# Antibody Fv design against a bacterial YfiR family protein

The target is a bacterial YfiR family protein.

Target sequence: MRAAFVLNFLKFAEWPTATPADSASALIIAALGTDAQSAALQAGLDGKEIQGRRITVRVFQDAEQWRREGKGCQALFITPSAAETWAELRAEIAGQPVLTICESPGFCEQGGMINLYEDDHRIRFEANPAAADQAGLKLRSTLLTLATIVKTKGGK

Starting Fv, numbered sequentially along each chain: VH: EVQLVESGGGVVQPGGSLRLSCVASGFTSEDVIENWVRQAPGKGLEWVAFVDQLFDMEYYAESVRGRFTISRDDSKNTVFLQMDSLRPEDTAIYYCAKQDLEYLPDNDPDYFDHWGQGTLVTVSS VL: QSALTQPASVSGSPGQSITISCTGTTSDFGDYYDISWYQQHPGKAPKAIIFDYSKRASGISNRFSGSKFGNTASLTISGLQAEDEADYYCAASAIGGTNLFGGGTKVTVL

A model of the two together, with the target as the first chain:
């Protein structure tokens, strides 16, 4: 299920050490949209632990709620029903070390970091390591070995 | 102690098939990539295929894509390489090798940590 | 396809230091996230010695060290000993799901 993929994305992403409390604080995943995928992600990941950090999944109805209440997350999971808001959100989080994850064609070409997709009844993923680098995130080589690599279309 | 033992090598004619097996014993990590690497006589190492235990993704070198199939049987701790439409250039010692994906602080597990002894495949008429 | 280029051979006297280079033939190192090094004695399986450019595999002597700059990774063997005579391969995990070995370097101890 997609929750297991997201768990491994968190395992193999590295955030900058500019937040010294990160090793002792929660890993907050903001799920944008109230689709069944957000509920499944919360059910699969909430309360799990990576590297001594507890995962907390917070679901937001829309981008407006996220702007008010959801900033400070380490990862942003954008459900397919909210994917159209990505261009707007990308500008708002530019340069911030937030891991961006979606399941919508073209997400990585538009500057998203990780995009889930199905191929021949199997779940696979794209990665945009340049977009992660620009945000100060490192996607570890183990993850990139398993990804389809995508670059931002026409972007910097 | 982790050990990898390959089997299934032999002599076949061009166009023939073989199925290689790699049985792991000892400690079994759930975060590994299972690889086949081959070495033709007097030549260097050539990566052939892998499958990972995290996502069950399969990857193949271009030279074998469409002819070889990698698979796992977790109940037997075994990785297989089904080799079809064999050619003389497939003649090599075939090693199984594991890349340890276990995440540790300051560790990147992207290397071939464990190797088997190899099994010889000879494709000749 | 991109290739990792190693010298065909390197030699040294006992006690000396030698260095083996591993260079991408294009900007391949921007497409690779990990370089590892393997030692292979005749008739034996390869053995990992260095991973992540400079980290020693378990049980490997501190005489072996690795480094990277630009498109080149380097393996250095200090205090060269007779048992270091072997073939040495660099390897990279390619972005997009392939792995690549260098052509190998034969080390001779004089």
């Amino acid at each position: 299920m997609r929750a297991a993929f997201v768990l491994n994305f968190l395992k193999f992403a590295e955030w900058p050490t500019a937040t010294p409390a990160d090793s002792a604080s929660a890993l907050i995943i903001a799920a944008l949209g109230t689709d069944a995928q957000s509920a499944a992600l919360q059910a699969g990941l909430d309360g799990k632990e990576i590297q001594g950090r507890r995962i907390t999944v917070r679901v937001f109805q829309d981008a407006e709620q996220w702007r008010r209440e959801g900033k400070g997350c380490q990862a942003l999971f954008i459900t397919p029903s909210a994917a159209e808001t990505w261009a707007e959100l990308r500008a708002e989080i530019a340069g911030q070390p937030v891991l961006t994850i979606c399941e919508s064609p073209g997400f990585c070409e538009q500057g998203g970091m990780i995009n889930l997709y199905e191929d021949d009844h199997r779940i696979r993923f794209e990665a945009n390591p340049a977009a992660a680098d620009q945000a100060g995130l490192k996607l570890r080589s183990t993850l990139l070995t398993l990804a389809t690599i995508v670059k931002t279309k026409g972007g910097k | 102690e982790v050990q990898l033992v390959e089997s299934g090598g032999g002599v076949v004619q061009p166009g023939g098939s073989l199925r290689l097996s790699c049985v792991a014993s000892g400690f079994t990590s759930e975060d590994v990539i299972e690889n086949w690497v081959r070495q033709a006589p007097g030549k260097g190492l050539e990566w052939v295929a892998f499958v990972d235990q995290l996502f069950d993704m399969e990857y193949y070198a271009e030279s074998v894509r469409g002819r070889f199939t990698i698979s796992r049987d977790d109940s037997k701790n075994t990785v297989f390489l089904q080799m079809d439409s064999l050619r003389p250039e497939d003649t090599a010692i075939y090693y199984c090798a594991k890349q340890d994906l276990e995440y540790l602080p300051d560790n990147d597990p992207d290397y071939f940590d464990h190797w088997g002894q190899g099994t010889l495949v000879t494709v000749s008429s | 396809q991109s290739a990792l280029t190693q010298p065909a051979s390197v030699s040294g006297s006992p006690g000396q230091s030698i260095t083996i280079s591993c260079t991408g033939t294009t900007s391949d190192f921007g497409d690779y996230y990990d370089i590892s090094w393997y030692q292979q004695h005749p008739g034996k399986a390869p053995k990992a010695i260095i991973f992540d450019y400079s980290k020693r595999a378990s049980g490997i002597s501190n005489r072996f060290s690795g480094s990277k700059f630009g498109n080149t990774a380097s393996l250095t063997i200090s205090g060269l000993q007779a048992e270091d005579e072997a073939d040495y391969y660099c390897a990279a995990s390619a972005i997009g799901g392939t792995n690549l070995f260098g052509g190998g370097t034969k080390v001779t101890v004089l």

All structures and binding outcomes here come from computation, not from experiment.

## Heavy F50I, F55L and Y59W

Together, heavy F50I, F55L and Y59W are predicted to diminish binding sharply. In the starting design, which is the initial template, all three CDR-H2 residues contact target Leu146, and heavy Tyr59 hydrogen-bonds to its backbone. Heavy Phe55 also nestles among target Phe5, Asn8, Phe9 and Phe125. The mutant cannot be placed reliably on the target. Losing two phenyl rings may spoil the hydrophobic fit, but no mutation is isolated.

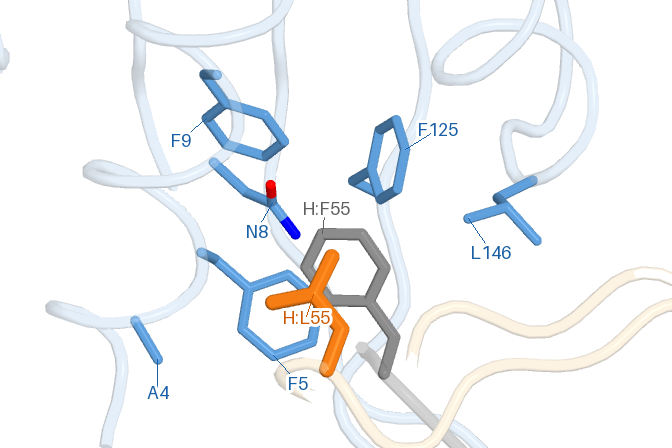
Heavy F55L near target Phe5, Phe9, Phe125 and Leu146, with the old side chain gray, the new one orange and target residues blue. In every panel, a dashed line is a polar contact in that particular model; a bond that most other predictions lack is treated as absent in the text.

## Heavy F55Y and L101S, light A94V

Computed binding goes far down with heavy F55Y, heavy L101S and light A94V, and the binding geometry becomes uncertain. Tyrosine brings a hydroxyl into Phe55's largely nonpolar pocket. Serine replaces the CDR-H3 leucine resting on target Thr142, and valine adds bulk where light Ala94 grazes target Thr145. Any of these could be responsible.

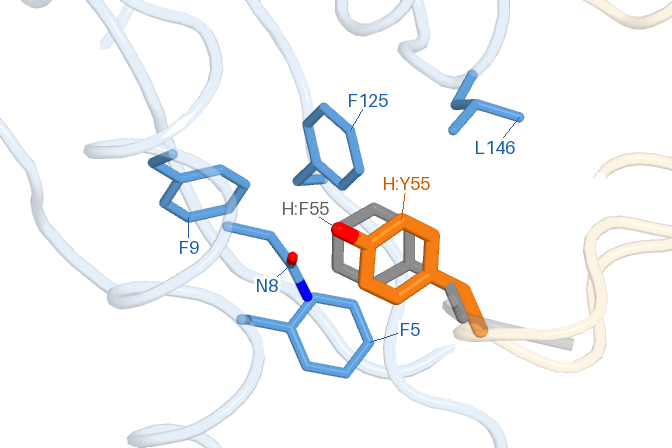
Heavy F55Y, laid onto the template's pose, near target Phe5, Phe9, Phe125 and Leu146.

## Heavy D52R and L54R, light G96S

The modelled interface deteriorates severely with heavy D52R, heavy L54R and light G96S. In the template, heavy Asp52 lies against target Leu146, heavy Leu54 against target Asn8 and Phe12, and light Gly96 skims the target around Thr145. No dependable pose emerges. Two long, charged arginines plausibly suit this mostly hydrophobic surface poorly.

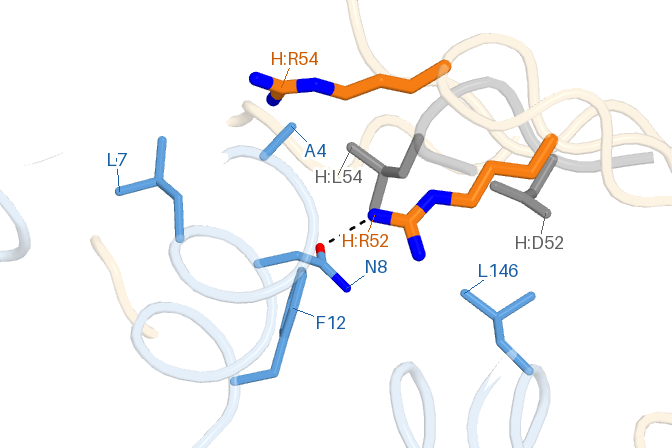
Heavy L54R and D52R near target Asn8, Phe12 and Leu146.

## Heavy F55D

Heavy F55D alone is predicted to diminish binding greatly, leaving no trustworthy pose. Aspartate replaces a ring surrounded by target phenylalanines with a short carboxylate, which probably leaves the pocket underfilled and is costly to bury.

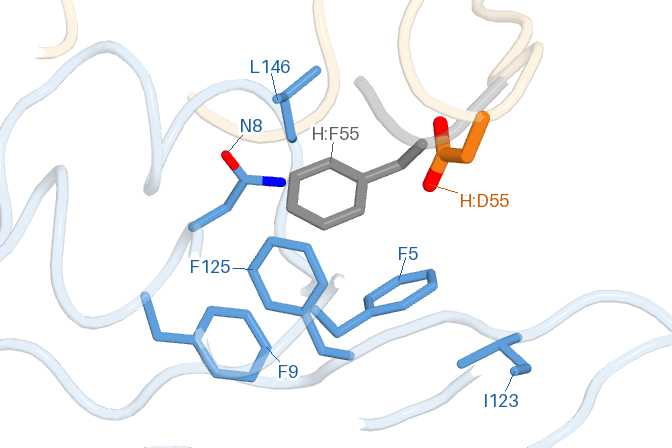
Heavy F55D, laid onto the template's pose, near target Phe5, Phe9, Phe125 and Leu146.

## Light G96K

Light G96K is predicted to boost binding. Where this CDR-L3 glycine only brushed the target, lysine reaches across target Leu146 and hydrogen-bonds to the backbone of Thr145 and Ala147. Its amine likely suits the carbonyls at this helix end. Light Tyr32 also gains a hydrogen bond to the target Ala130 backbone, and light Asp28 meets target Lys151, although heavy Leu54 and Tyr103 each lose some contact. This mutant becomes the template.

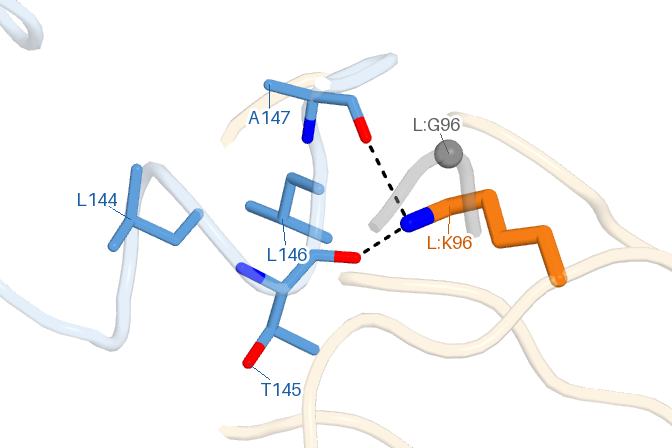
Light G96K near target Leu144 to Ala147, with the old binder laid onto the new pose.

## Heavy F55L

With heavy F55L as the only mutation, computed binding goes down steeply. The template's Phe55, which now also reaches target Leu143, gives way to a smaller aliphatic side chain, and the complex cannot be modelled with confidence. Hydrophobicity alone seems insufficient: the pocket appears to need the ring's size and flat shape.

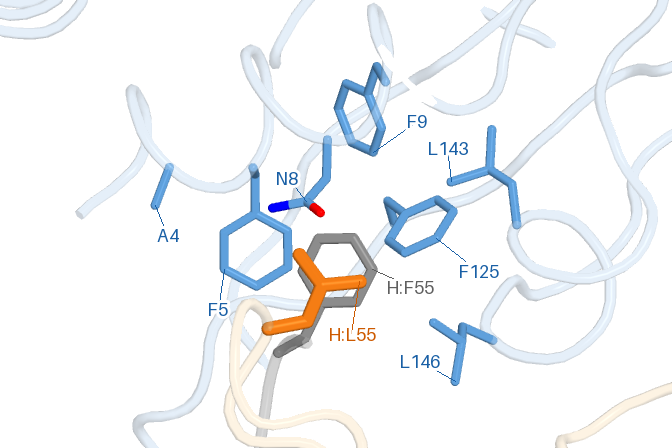
Heavy F55L near target Phe5, Phe9, Phe125, Leu143 and Leu146.

## Heavy D52S

Heavy D52S leaves predicted binding essentially unchanged. Serine makes only glancing contact with target Leu146, where aspartate rested firmly. Nearby, the CDR-H2 backbone gains hydrogen bonds to target Asn8 and Arg122 but loses one to Arg124. The carboxylate appears dispensable, and the template is kept.

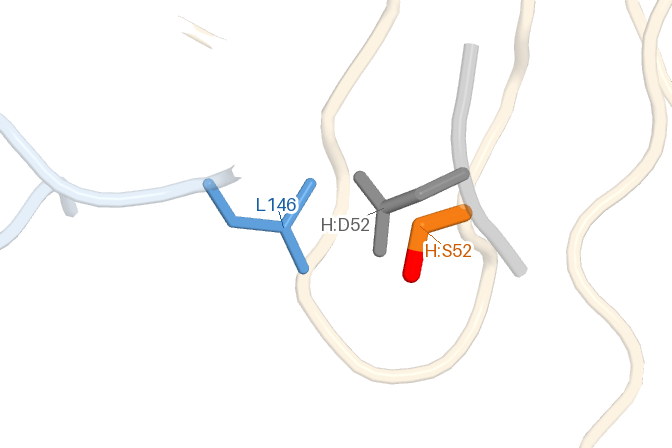
Heavy D52S beside target Leu146.

## Heavy F55R, L101F and D108Q

Heavy F55R, L101F and D108Q make the modelled interface deteriorate drastically, with no credible pose. Arginine brings charge to the aromatic pocket, and phenylalanine adds bulk beside target Thr142. Glutamine cannot keep heavy Asp108's salt bridges to target Lys138 and Arg140. The earlier Phe55 mutants suggest that F55R could suffice, so this says little about the other two.

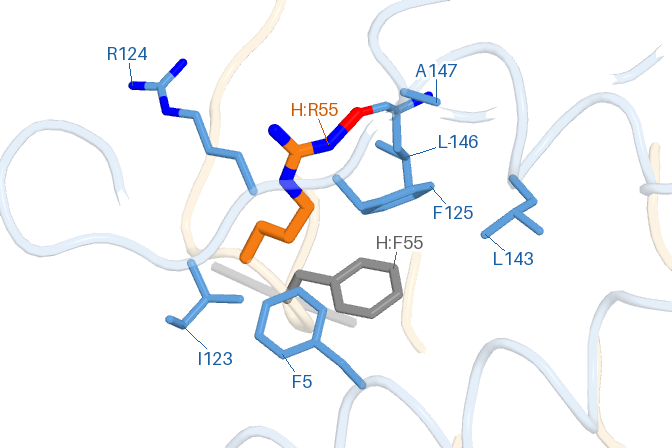
Heavy F55R near target Phe5, Arg124, Phe125, Leu143 and Leu146.

## Heavy D100S and D110N, light Y33F

The modelled interface improves with heavy D100S, heavy D110N and light Y33F. Heavy Asn110 keeps the aspartate's hydrogen bond to target Thr145 and now leans on Ser141. The other two positions make no lasting target contact before or after. Heavy Tyr103 gains a hydrogen bond to target Glu14, while light Asp28 leaves target Lys151. A neutral amide may be easier to bury against these hydroxyl residues, but the credit cannot be divided. All three mutations enter the template.

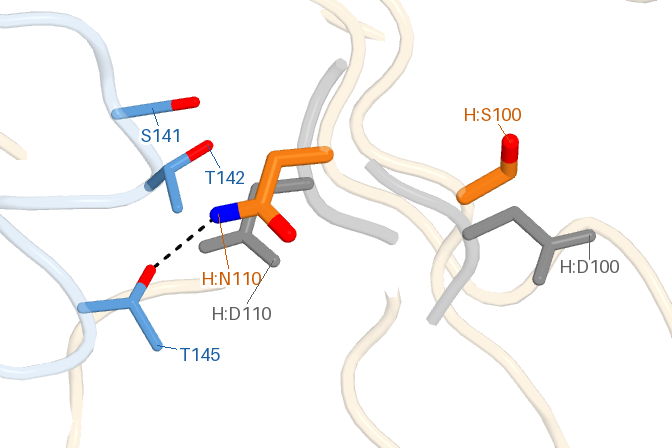
Heavy D110N and D100S, with target Ser141, Thr142 and Thr145.

## Light D34P

Computed binding holds about level with light D34P. Proline in CDR-L1 sits closer against target Ser141 than aspartate did. The CDR-H3 backbone gains hydrogen bonds to target Arg140, but heavy Tyr103 loses its bond to target Glu14 and heavy Ile33 leaves target Thr145. These shifts seem to cancel, and the mutation is not retained.

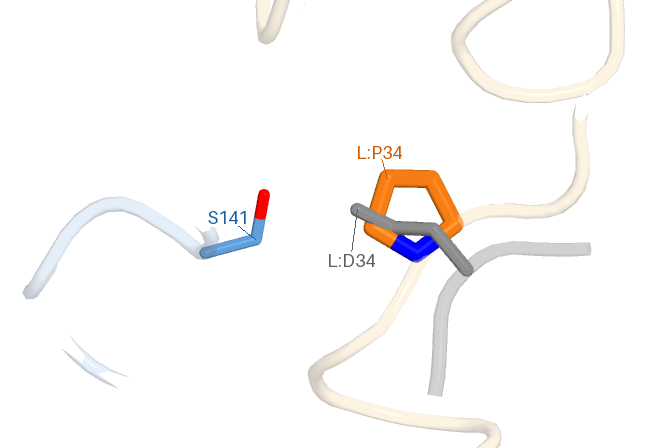
Light D34P beside target Ser141.

## Heavy F55S

Heavy F55S is predicted to diminish binding drastically. The mutant has no well-defined pose, consistent with a small polar side chain being unable to fill the space among target Phe5, Phe9, Phe125, Leu143 and Leu146.

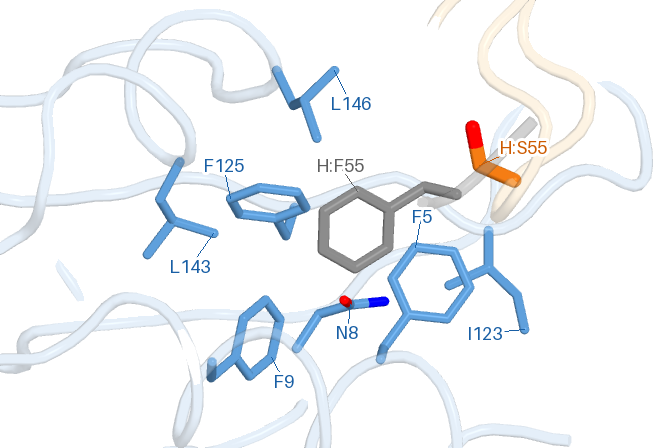
Heavy F55S near target Phe5, Phe9, Phe125, Leu143 and Leu146.

## Heavy I33S, Y103F and P109T

Computed binding goes down markedly with heavy I33S, Y103F and P109T. Serine in CDR-H1 gives up isoleucine's contact with target Thr145 and Leu146. Phe103 lacks the hydroxyl that bonded to target Glu14 and lies against Gln51 and Arg140 instead. Thr109 loses proline's faint contact with target Ser141. Lost hydrophobic cover over Leu146 is one plausible cause, though it is not tested separately.

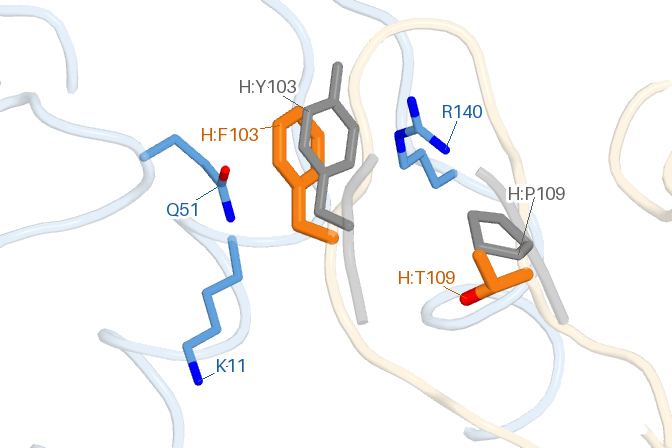
Heavy Y103F and P109T with target Lys11, Gln51 and Arg140, the old binder laid onto the new pose.

## Heavy L54A and N110H, light Y32F

Heavy L54A, heavy N110H and light Y32F cause a large deterioration in the modelled interface. Ala54 still touches target Phe12 and bonds to Asn8 through its backbone, but offers less nonpolar surface. His110 contacts target Thr145 without asparagine's hydrogen bond. Light Phe32 loses tyrosine's bond to the target Ala130 backbone and its contact with Pro129. These losses may add up.

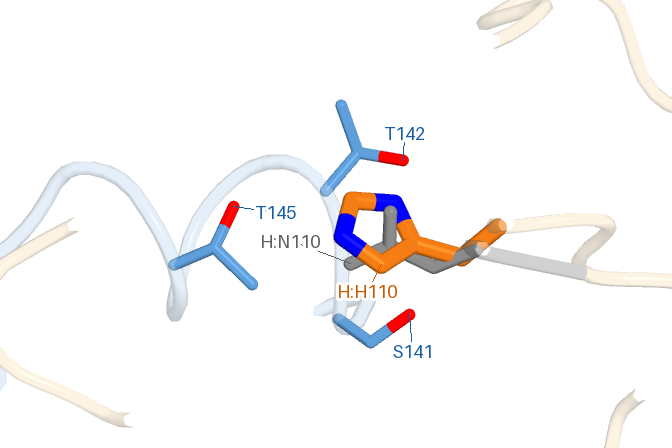
Heavy N110H near target Ser141, Thr142 and Thr145.

## Heavy D52V, light I95A and T98G

Heavy D52V, light I95A and light T98G are predicted to boost binding substantially. Valine keeps the contact with target Leu146 and is a better chemical match than aspartate. Light positions 95 and 98, previously without steady contact, now form backbone-to-backbone hydrogen bonds with target Ile149 and Thr145, respectively. Smaller side chains may let CDR-L3 settle closer.

Heavy Phe55 and Leu101 also reach target Phe12, and heavy framework Arg65 forms a salt bridge with target Asp119, while heavy Tyr59 loses hydrogen bonds. Individual contributions are unresolved, and all three mutations join the template.

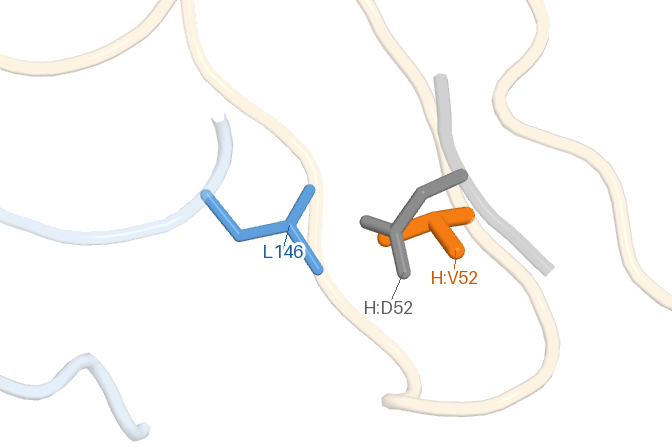
Heavy D52V beside target Leu146.

## Heavy E34M and Y103V, light D34P

Heavy E34M, heavy Y103V and light D34P make little difference to predicted binding. Heavy position 34 has no stable target contact either way. Val103 trades target Glu14 and Arg140 for Phe12, and light Pro34 stays against target Ser141 without aspartate's hydrogen bond. Tyrosine therefore seems replaceable at heavy position 103 in this setting. The template stays as it is.

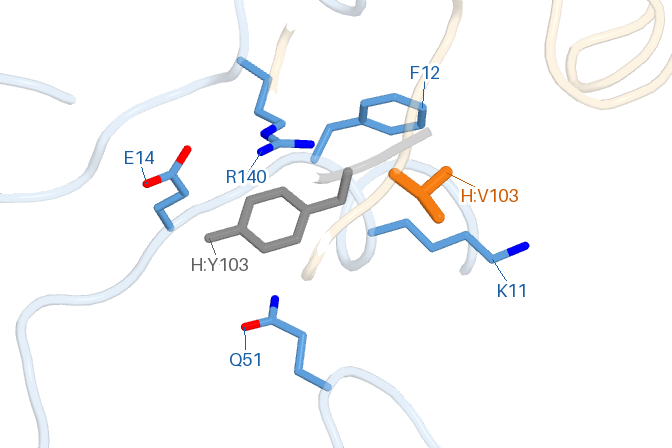
Heavy Y103V near target Phe12, Glu14 and Arg140.

## Final design

The best design carries heavy D52V, D100S and D110N with light Y33F, I95A, G96K and T98G. Its interface is confidently modelled, and its predicted binding is far better than that of the starting Fv.

Final sequence: VH: EVQLVESGGGVVQPGGSLRLSCVASGFTSEDVIENWVRQAPGKGLEWVAFVVQLFDMEYYAESVRGRFTISRDDSKNTVFLQMDSLRPEDTAIYYCAKQSLEYLPDNDPNYFDHWGQGTLVTVSS VL: QSALTQPASVSGSPGQSITISCTGTTSDFGDYFDISWYQQHPGKAPKAIIFDYSKRASGISNRFSGSKFGNTASLTISGLQAEDEADYYCAASAAKGGNLFGGGTKVTVL

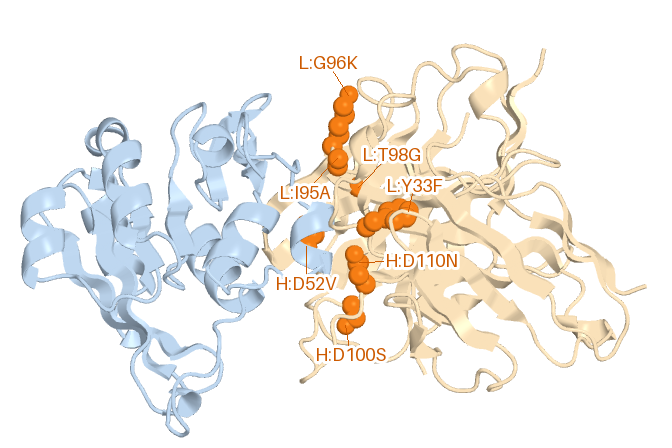
The whole final complex, with the target pale blue, the binder pale orange and side chains that differ from the start as orange spheres.

## What the target wants from a binder

Above all, the predictions favor phenylalanine at heavy position 55, in the pocket formed by target Phe5, Phe9, Phe12, Phe125, Leu143 and Leu146. Around it, the best model uses nonpolar side chains: heavy Ile33, Phe50 and Val52 on target Leu146, and heavy Leu54 and Leu101 on target Phe12.

Along target Thr145 to Ile149, the predictions favor lysine at light position 96, flanked by small residues that permit backbone hydrogen bonds. In the final model, even Lys96 bonds through its backbone, to target Arg124.

At the polar edge, the favored design pairs heavy Asp108 with target Lys138 and Ser141, heavy Asn110 with target Ser141 and Thr145, heavy Glu58 with target Arg122, and light Tyr32 with target Asp133.

The clearest thing to avoid is replacing heavy Phe55: leucine, aspartate and serine each sharply diminish predicted binding on their own. On evidence from combined mutations only, the predictions also disfavor arginines at heavy positions 52 and 54, shrinking heavy Ile33 or Leu54, and removing the hydrogen bonds of heavy Asn110 and light Tyr32.